Target, a DUF433 domain-containing protein from the Terrabacteria group: MEFTGLRKSDDRAFPEITYVRGASGELVPVLRGTRLRVQTVVIAAHKWGFSPNQIATEYDLSEAQVNDVFAFYAAHSQEIDASIAAERIIEAANL

Starting antibody Fv, with heavy chain (HC) and light chain (LC) each numbered sequentially: VH: EVKLVESGGGLVKPGGSLKLSCAASGFTISSYWMSWIRQTPEKRLEWVATINPKADVAYYPDSVKGRFTISKDNARNTLYLQMSSLRSGDTALYYCTRNNWKTGSLDVWGQGTTVTVSS VL: DVLMTQTPLSLPVSLGDQASISCRSSQSLLLGKGGSILEWYLQKPGQSPKLLIYKISNRFSGVPDRFSGSGSGTDFTLKISRVEAEDLGVYYCFQSTMISYTFGSGTKLEIK

Computed backbone of the complex, before any changes:
């Protein structure tokens, strides 16, 4: 294992999800092998109303990736909702 | 042969509860998104619920959210719809359907089971 | 919710006629890269609905090539180039681009 850097442990129940460091140094869940954040997909589904299949088309995702994103959100909703809310506060402060 | 068979419909008073079942054969429901669609006496088709393969994510229209729960029993290869606080507007023929992931379509339909909500 | 409006509600035809059924959504189903999840179903008397067309223009397995779908955005059309007796019934459009998923009101194709 690497001895450099710290990061949040992956949840092994969701093999398509991993964590990367965001702009402020915080760990952000993304689809593995992409830069697509879980919260981006959640916003598309819940705020804009996109279906799972339309999300797969819009973001070029496999069935496994889409299933894991929604299942990951169901299991980690507090974390994701907090990250969405925190981003809205930052955006409002910059307007 | 791929087949869906609904059961559990009947006559129920307003405010009552009913649990619908859908037995699947020829495929494994744990591998598919599944939906309930209902057809009203006026012949309108209405989406009621959708559940993912793992059965840990479900979607509902506002008209039934909080009153209906979709679920699976993977061991029995059976889909369910638990209905509560039933209203006259819930009277319909309830279809179990399988979602085809690649096409986004409802490619398998059961024959339906009738729910009548009447005082 | 996306409202799906079908016209006409009843379409009387003679066998061999061309038929055209319109479906209009209350908001655009074209989101980003293009393409929408819009489908057509046929329900024959006493039967459950059956898939005809998926993703606007793709015929489902076993559907004759006299059926064609087209459209984009808010306006979608199902055409039957030469109506046969087996084509009679009620046609529904369906969108699953956005939750809540919504059906059109139906178009009854029937003999004059």
């Amino acid at each position: 294992m690497e001895f450099t850097g710290l990061r949040k442990s992956d949840d092994r129940a969701f093999p398509e999800i991993t964590y990367v460091r965001g702009a402020s140094g915080e760990l952000v869940p993304v689809l593995r092998g992409t830069r697509l954040r879980v919260q981006t997909v959640v916003i598309a589904a819940h705020k804009w109303g996109f279906s799972p299949n339309q999300i797969a088309t819009e973001y070029d995702l496999s069935e496994a990736q889409v299933n894991d994103v929604f299942a990951f959100y169901a299991a980690h909703s507090q974390e994701i909702d907090a990250s969405i809310a925190a981003e809205r506060i930052i955006e409002a402060a910059n307007l | 042969e791929v087949k869906l068979v609904e059961s559990g419909g009947g006559l129920v008073k307003p405010g009552g509860s009913l649990k619908l079942s859908c037995a699947a054969s020829g495929f494994t429901i744990s591998s598919y998104w599944m939906s309930w669609i209902r057809q009203t006496p006026e012949k309108r088709l209405e989406w009621v619920a959708t559940i993912n393969p793992k059965a840990d994510v479900a979607y509902y229209p506002d008209s039934v959210k909080g009153r209906f729960t979709i679920s699976k029993d993977n061991a029995r290869n059976t889909l369910y719809l638990q209905m509560s606080s039933l209203r006259s507007g819930d009277t319909a023929l309830y279809y179990c359907t399988r979602n085809n992931w690649k096409t986004g379509s409802l490619d398998v339909w059961g024959q339906g089971t009738t729910v009548t909500v009447s005082s | 919710d996306v409202l799906m409006t079908q016209t006409p509600l009843s379409l009387p035809v003679s066998l061999g006629d061309q038929a055209s059924i319109s479906c209009r959504s209350s908001q655009s189903l074209l989101l980003g890269k293009g393409g929408s999840i819009l489908e057509w179903y046929l329900q024959k008397p006493g039967q459950s609905p059956k898939l005809l067309i998926y993703k606007i223009s793709n015929r489902f397995s076993g559907v004759p090539d006299r059926f064609s779908g087209s459209g984009s955005g808010t306006d979608f059309t199902l055409k039957i180039s030469r109506v046969e007796a087996e084509d009679l019934g009620v046609y529904y459009c369906f969108q699953s681009t956005m939750i809540s998923y919504t059906f059109g009101s139906g178009t009854k194709l029937e003999i004059k």

All structures and binding effects described here were predicted by computation, not measured in a lab.

## Candidate 1: LC I99R

With LC I99R, predicted affinity fell sharply from that of the starting design, the current lead. In CDR-L3, I99 had rested against target S51 and formed a backbone-to-backbone hydrogen bond with target G49. The arginine variant could not be placed reliably on the target. A long, charged side chain may be hard to accommodate where two backbones come so close.

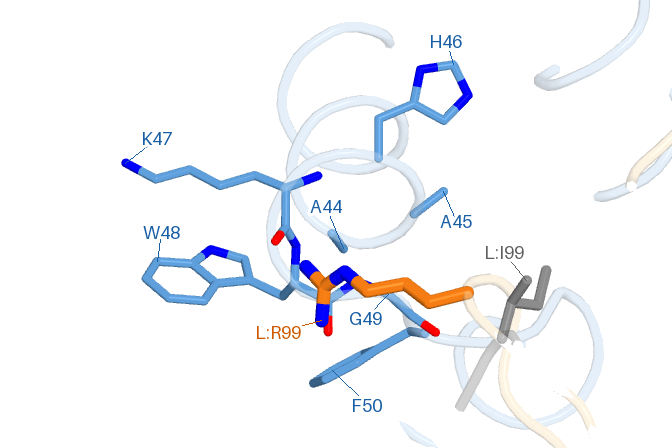
LC I99R overlaid on the earlier pose near target W48, G49 and F50, with the old side chain gray, the new one orange and target residues blue. Here and below, any dashes link polar atoms that lie close in one sampled model; a bond that most other predictions lack is treated as absent in the text.

## Candidate 2: HC Y59R

HC Y59R was predicted to bind much more weakly than the current lead. The CDR-H2 tyrosine had lain against target F70, and with arginine no dependable binding geometry emerged. Arginine can stack on aromatic rings, but apparently it was no substitute for a ring here.

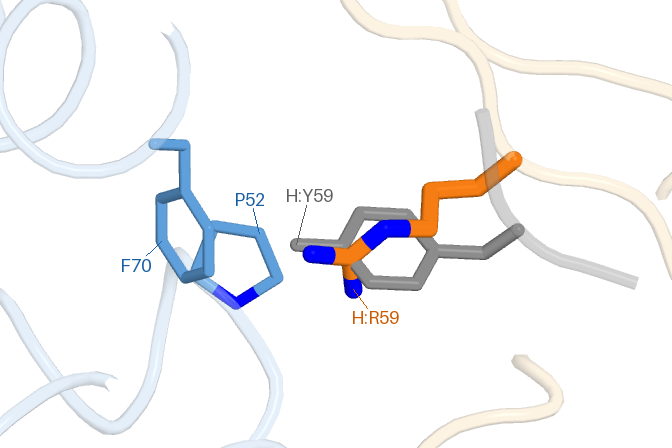
HC Y59R with target P52 and F70.

## Candidate 3: HC Y59K

Lysine at the same position, HC Y59K, was also computed to be strongly unfavorable. It too left the complex poorly defined. Two flexible cations had now given the same result, suggesting that the hydrophobic surface of target F70 preferred a flat, uncharged partner.

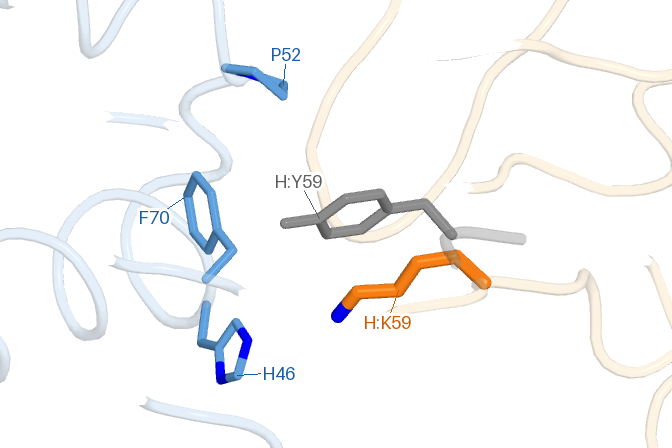
HC Y59K with target H46, P52 and F70.

## Candidate 4: LC G35F

LC G35F brought a large drop in predicted affinity. This CDR-L1 glycine had only grazed target Q54, and the variant had no well-defined placement. Glycine needs little room and permits backbone angles that other residues resist, so phenylalanine may have crowded the site or distorted the loop.

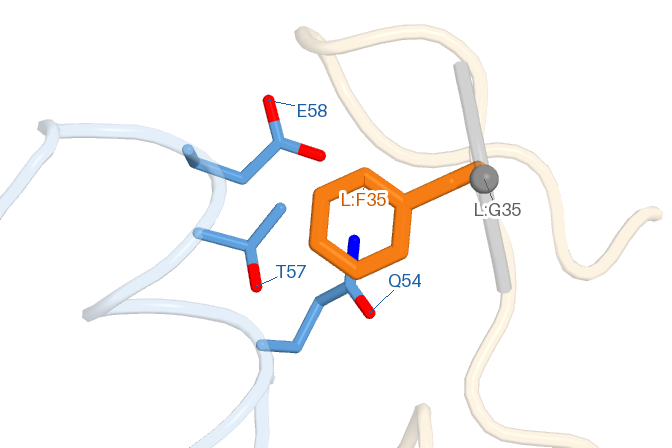
LC G35F overlaid on the earlier pose, with target Q54, T57 and E58.

## Candidate 5: HC P53L with LC K33N, I37H and T97E

The combination of HC P53L with LC K33N, I37H and T97E was predicted to bind far more weakly. HC P53 had contacted target N67. In the LC, K33 had brushed target T57 and E58, I37 had leaned on target N53 and Q54, and T97 had touched target Q54 while its backbone hydrogen-bonded to target S51.

No trustworthy arrangement was found for the variant. Losing a loop-stiffening proline or adding polarity around target Q54 could each have hurt, but the effects could not be separated.

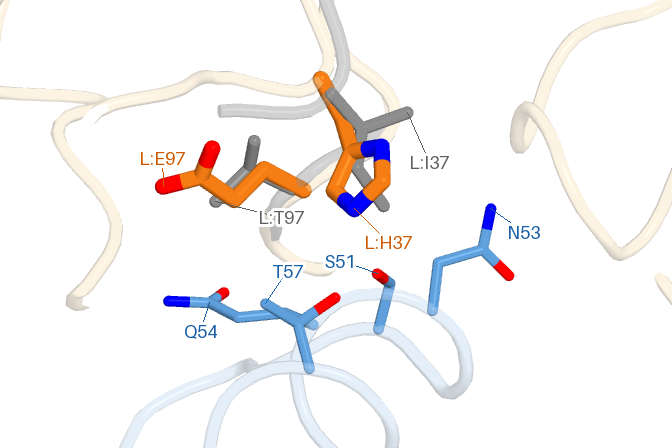
LC T97E and I37H with target S51, N53, Q54 and T57.

## Candidate 6: LC I99P

LC I99P was computed to be highly unfavorable. As with arginine, the model could not settle on a bound position. Proline lacks an amide hydrogen and restricts the backbone, either of which could upset the pairing with target G49. Together, the two substitutions suggested that this pairing depended on a side chain that neither crowded nor kinked the loop.

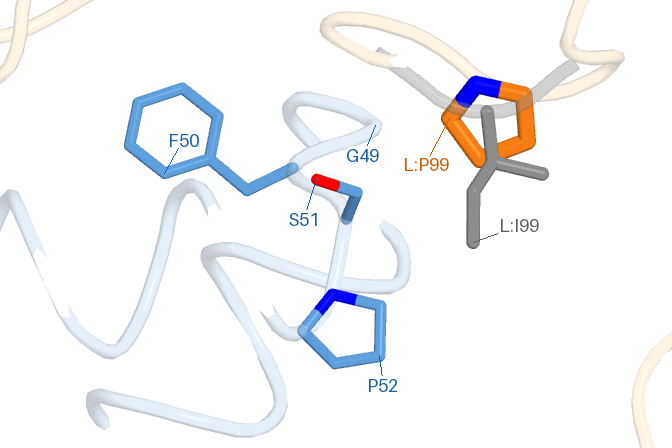
LC I99P with target G49, F50, S51 and P52.

## Candidate 7: HC W101F

Predicted affinity rose with HC W101F, and this candidate became the current lead. The CDR-H3 tryptophan had sat among target P52, N53, A56, E63 and V66, with a backbone hydrogen bond to target N53. Phenylalanine kept all of these, and LC M98 gained a contact with target G49.

The smaller ring was evidently enough to cover the nonpolar surface of target P52, A56 and V66. It may have let the Fv seat more comfortably, although the nearly unchanged contacts did not establish why.

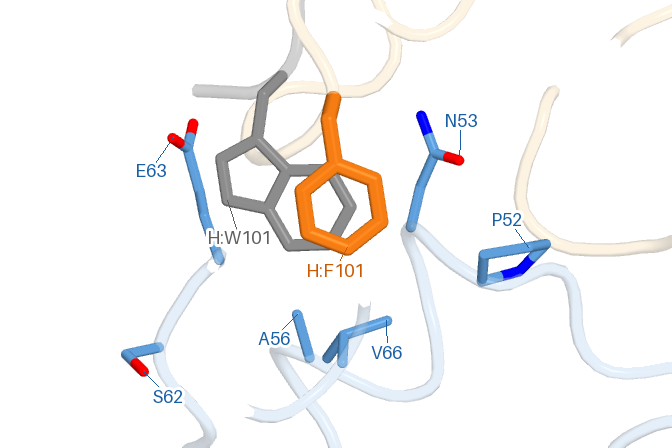
HC W101F with target P52, N53, A56, E63 and V66.

## Candidate 8: HC N52W

Adding HC N52W lowered predicted affinity relative to the current lead. The CDR-H2 asparagine had made only marginal contact with target A71, whereas tryptophan reached target P52, V66, N67 and F70.

Its neighbors changed too. HC W33 switched its hydrogen bond from target N67 to E63 and picked up target V66. HC K54 lost a hydrogen bond to the backbone of target A13, and HC F101 lost contact with target P52. The bulky indole seemed to have made its new contacts at the expense of better ones.

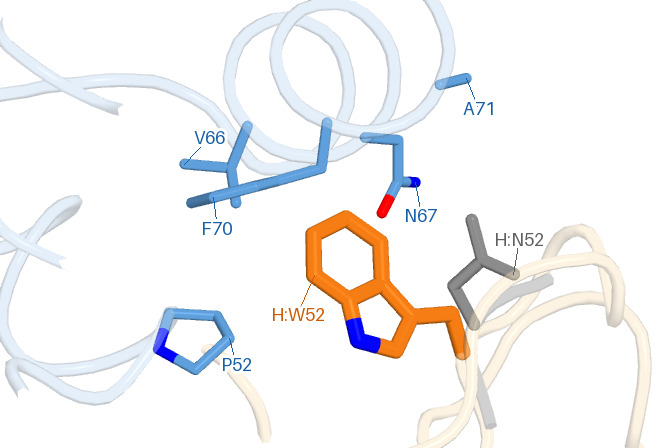
HC N52W with target P52, V66, N67, F70 and A71.

## Candidate 9: LC S100P

The LC S100P candidate was predicted to bind much more weakly. Neither serine nor proline at this CDR-L3 position made a lasting contact with the target, yet the interface shifted. HC W33 again traded target N67 for E63, HC P53 came away from target N67, and HC K54 lost its bond to target A13.

New contacts, HC V57 with target A71 and LC L31 with target Q54, did not compensate. Proline probably acted indirectly, by reshaping CDR-L3 and altering how the whole Fv sat.

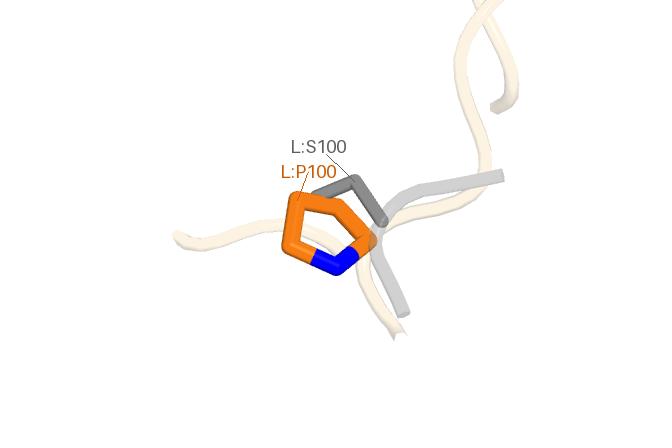
LC S100P, with no target residue near enough to be drawn.

## Candidate 10: HC D56V

HC D56V was computed to be unfavorable. The CDR-H2 aspartate had touched target A71 and A74, while valine kept only A71. A hydrophobic residue might seem a natural match for two alanines, but the branched side chain covered less of this helix and may also have suited the loop less well.

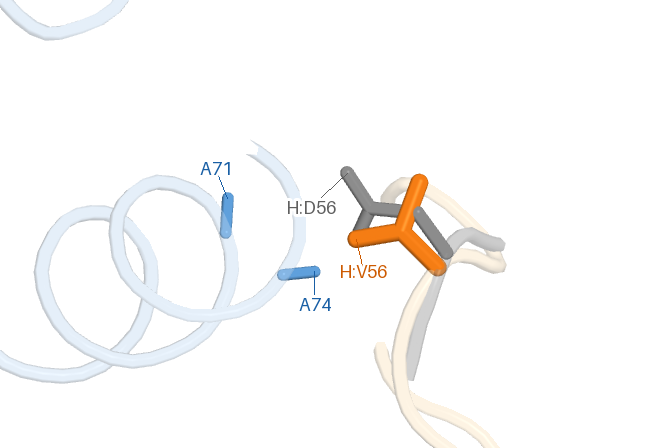
HC D56V with target A71 and A74.

## Candidate 11: HC N100K and F101N with LC K55S and T97N

When HC N100K and F101N were combined with LC K55S and T97N, predicted affinity fell steeply. HC N100 and LC K55 had only skimmed target N53 and T57, respectively. HC F101, however, had filled the patch around target P52 and V66, and LC T97 had hydrogen-bonded to target S51 and Q54.

The variant's position on the target was uncertain. Replacing the central ring with a small polar amide was a plausible cause, though that mutation was never tested alone.

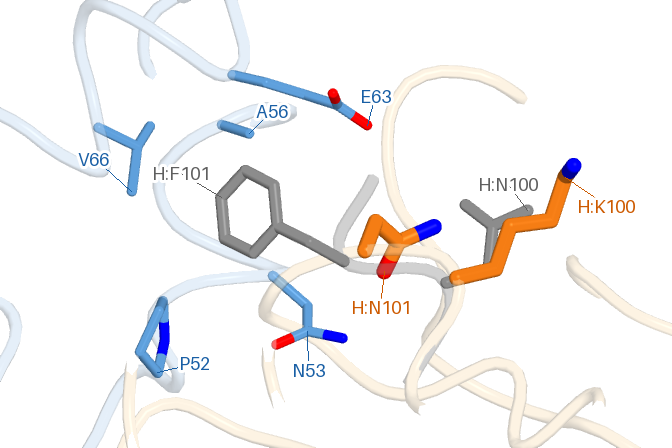
HC F101N and N100K overlaid on the earlier pose, with target P52, N53, A56, E63 and V66.

## Candidate 12: HC V57P, Y59N and F101E with LC L31F

HC V57P, Y59N and F101E together with LC L31F were computed to be very unfavorable. In the current lead, HC V57 and Y59 had shared target F70, HC Y59 and F101 had both touched target P52, and LC L31 had met target F50.

No convincing complex was obtained. The set removed two aromatic rings and put a negative charge where HC F101 had contacted target E63. Lost packing and repulsion were both possible, but no single mutation could be blamed.

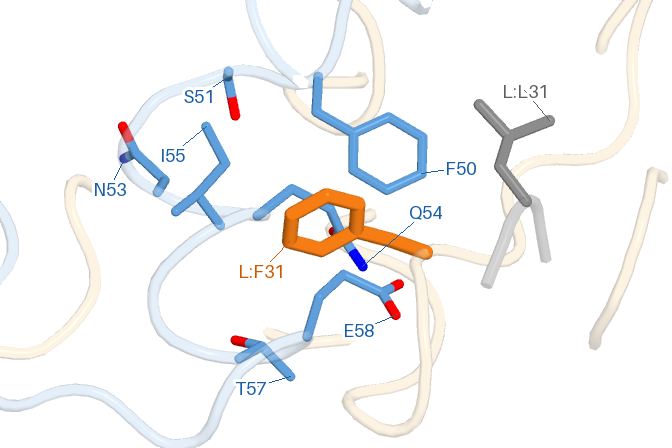
LC L31F overlaid on the earlier pose, with target F50, S51, N53 and Q54.

## Candidate 13: LC L31V

LC L31V was predicted to bind more tightly and took over as the current lead, carrying HC W101F with it. Leucine in CDR-L1 had contacted target F50. Valine kept that contact and added target Q54, while the backbone of LC G34 gained a hydrogen bond to target T57. The shorter side chain may have let the loop draw closer to the helix.

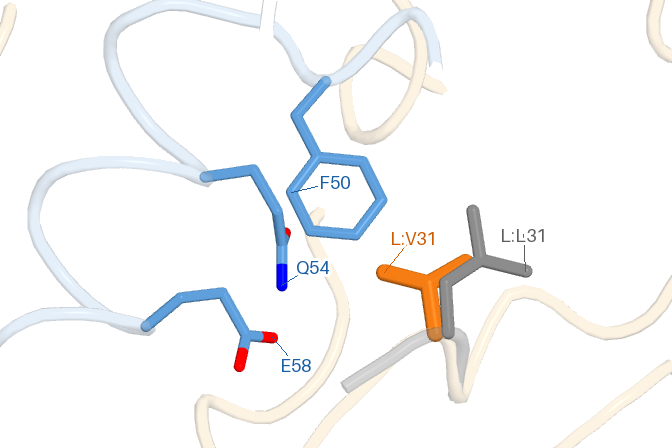
LC L31V with target F50, Q54 and E58.

## Candidate 14: LC V31T, I37F, T97L and M98F

With LC V31T, I37F, T97L and M98F, predicted affinity rose again, and all four were carried forward in the current lead. LC T31 kept target Q54 but released F50, which LC F98 now contacted in place of methionine's contact with target G49. LC F37 retained target N53 and Q54 and extended to T57. LC L97 preserved the backbone bonds to target S51 and the contact with Q54.

The backbone of LC S96 gained a hydrogen bond to target N53, while those of LC K33 and G34 lost theirs to target E58 and, for G34, T57. Broader nonpolar packing may have outweighed these losses, but the gain belonged to the set as a whole.

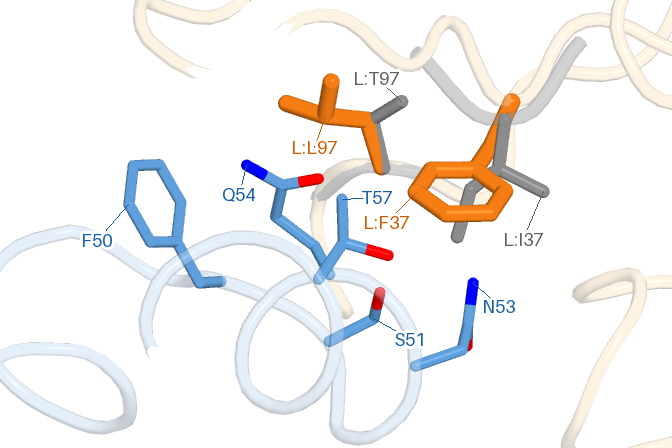
LC T97L and I37F with target F50, S51, N53, Q54 and T57.

## Candidate 15: HC Y59N, F101W and G104D with LC L97F

Combining HC Y59N, F101W and G104D with LC L97F made predicted affinity fall a long way, so the current lead stayed. HC Y59 had by now been contacting target H46 and F70, with a hydrogen bond to H46, whereas asparagine held no stable contact. HC W101 touched the same residues as phenylalanine. HC D104 pressed against target N53, which glycine had only grazed, and LC F97 added target F50.

Elsewhere, HC K54 gained a salt bridge with target D68, and HC V57 reached target A71. However, HC W33 lost target F70, HC D56 lost target A74, and LC S96 lost its bond to target N53. The result fitted the earlier single mutations favoring HC Y59 and F101, without isolating either.

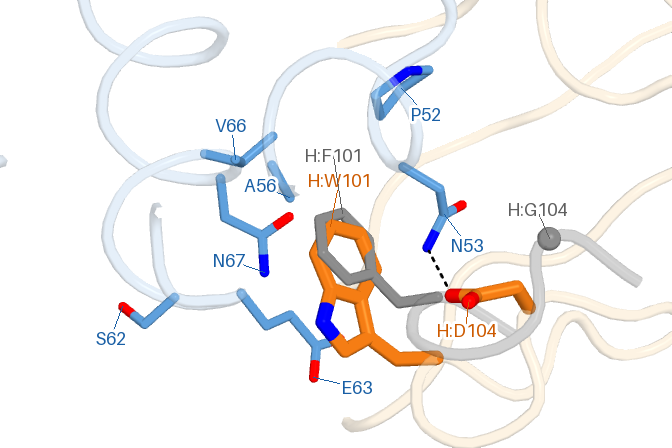
HC F101W and G104D with target P52, N53, A56, E63 and V66.

## The resulting design

Candidate 14 was the best overall and was predicted to bind far more tightly than the start, with a confidently modelled interface. It carried HC W101F and LC L31T, I37F, T97L and M98F.

Final sequence: VH: EVKLVESGGGLVKPGGSLKLSCAASGFTISSYWMSWIRQTPEKRLEWVATINPKADVAYYPDSVKGRFTISKDNARNTLYLQMSSLRSGDTALYYCTRNNFKTGSLDVWGQGTTVTVSS VL: DVLMTQTPLSLPVSLGDQASISCRSSQSLLTGKGGSFLEWYLQKPGQSPKLLIYKISNRFSGVPDRFSGSGSGTDFTLKISRVEAEDLGVYYCFQSLFISYTFGSGTKLEIK

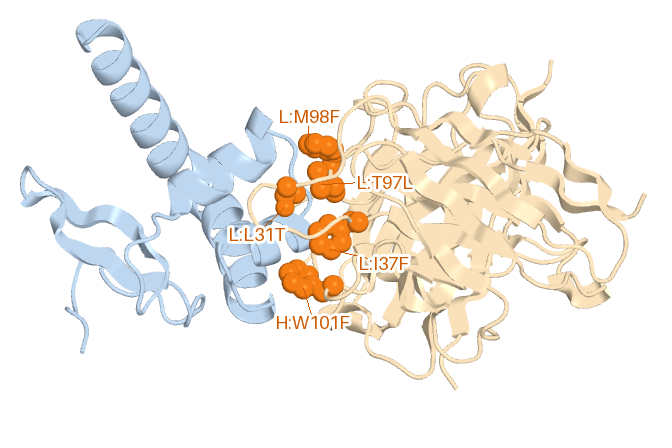
The final complex, with the target pale blue, the binder pale orange and side chains that differ from the start as orange spheres.

## What this target wants

On the HC, the predictions favored aromatic rings against the target's nonpolar patches. Phenylalanine did better than tryptophan at HC 101, facing target P52, A56 and V66. Tyrosine at HC 59 covered target F70 and hydrogen-bonded to H46. HC W33, never varied, linked target P52, N67 and F70, supported by HC P53 and V57.

On the LC, they favored an intact CDR-L3 backbone, with S96, L97 and I99 bonding to target G49, S51 and N53. A small branched residue suited LC 31 near target Q54. Phenylalanine at LC 37 and 98 and leucine at LC 97 were favored as a group, covering target F50, N53, Q54 and T57.

The predictions disfavored cations at HC 59, arginine at LC 99, proline at LC 99 or 100, valine at HC 56, and large rings at HC 52 or LC 35. Extra contacts were no guarantee of tighter predicted binding, especially when they displaced existing ones.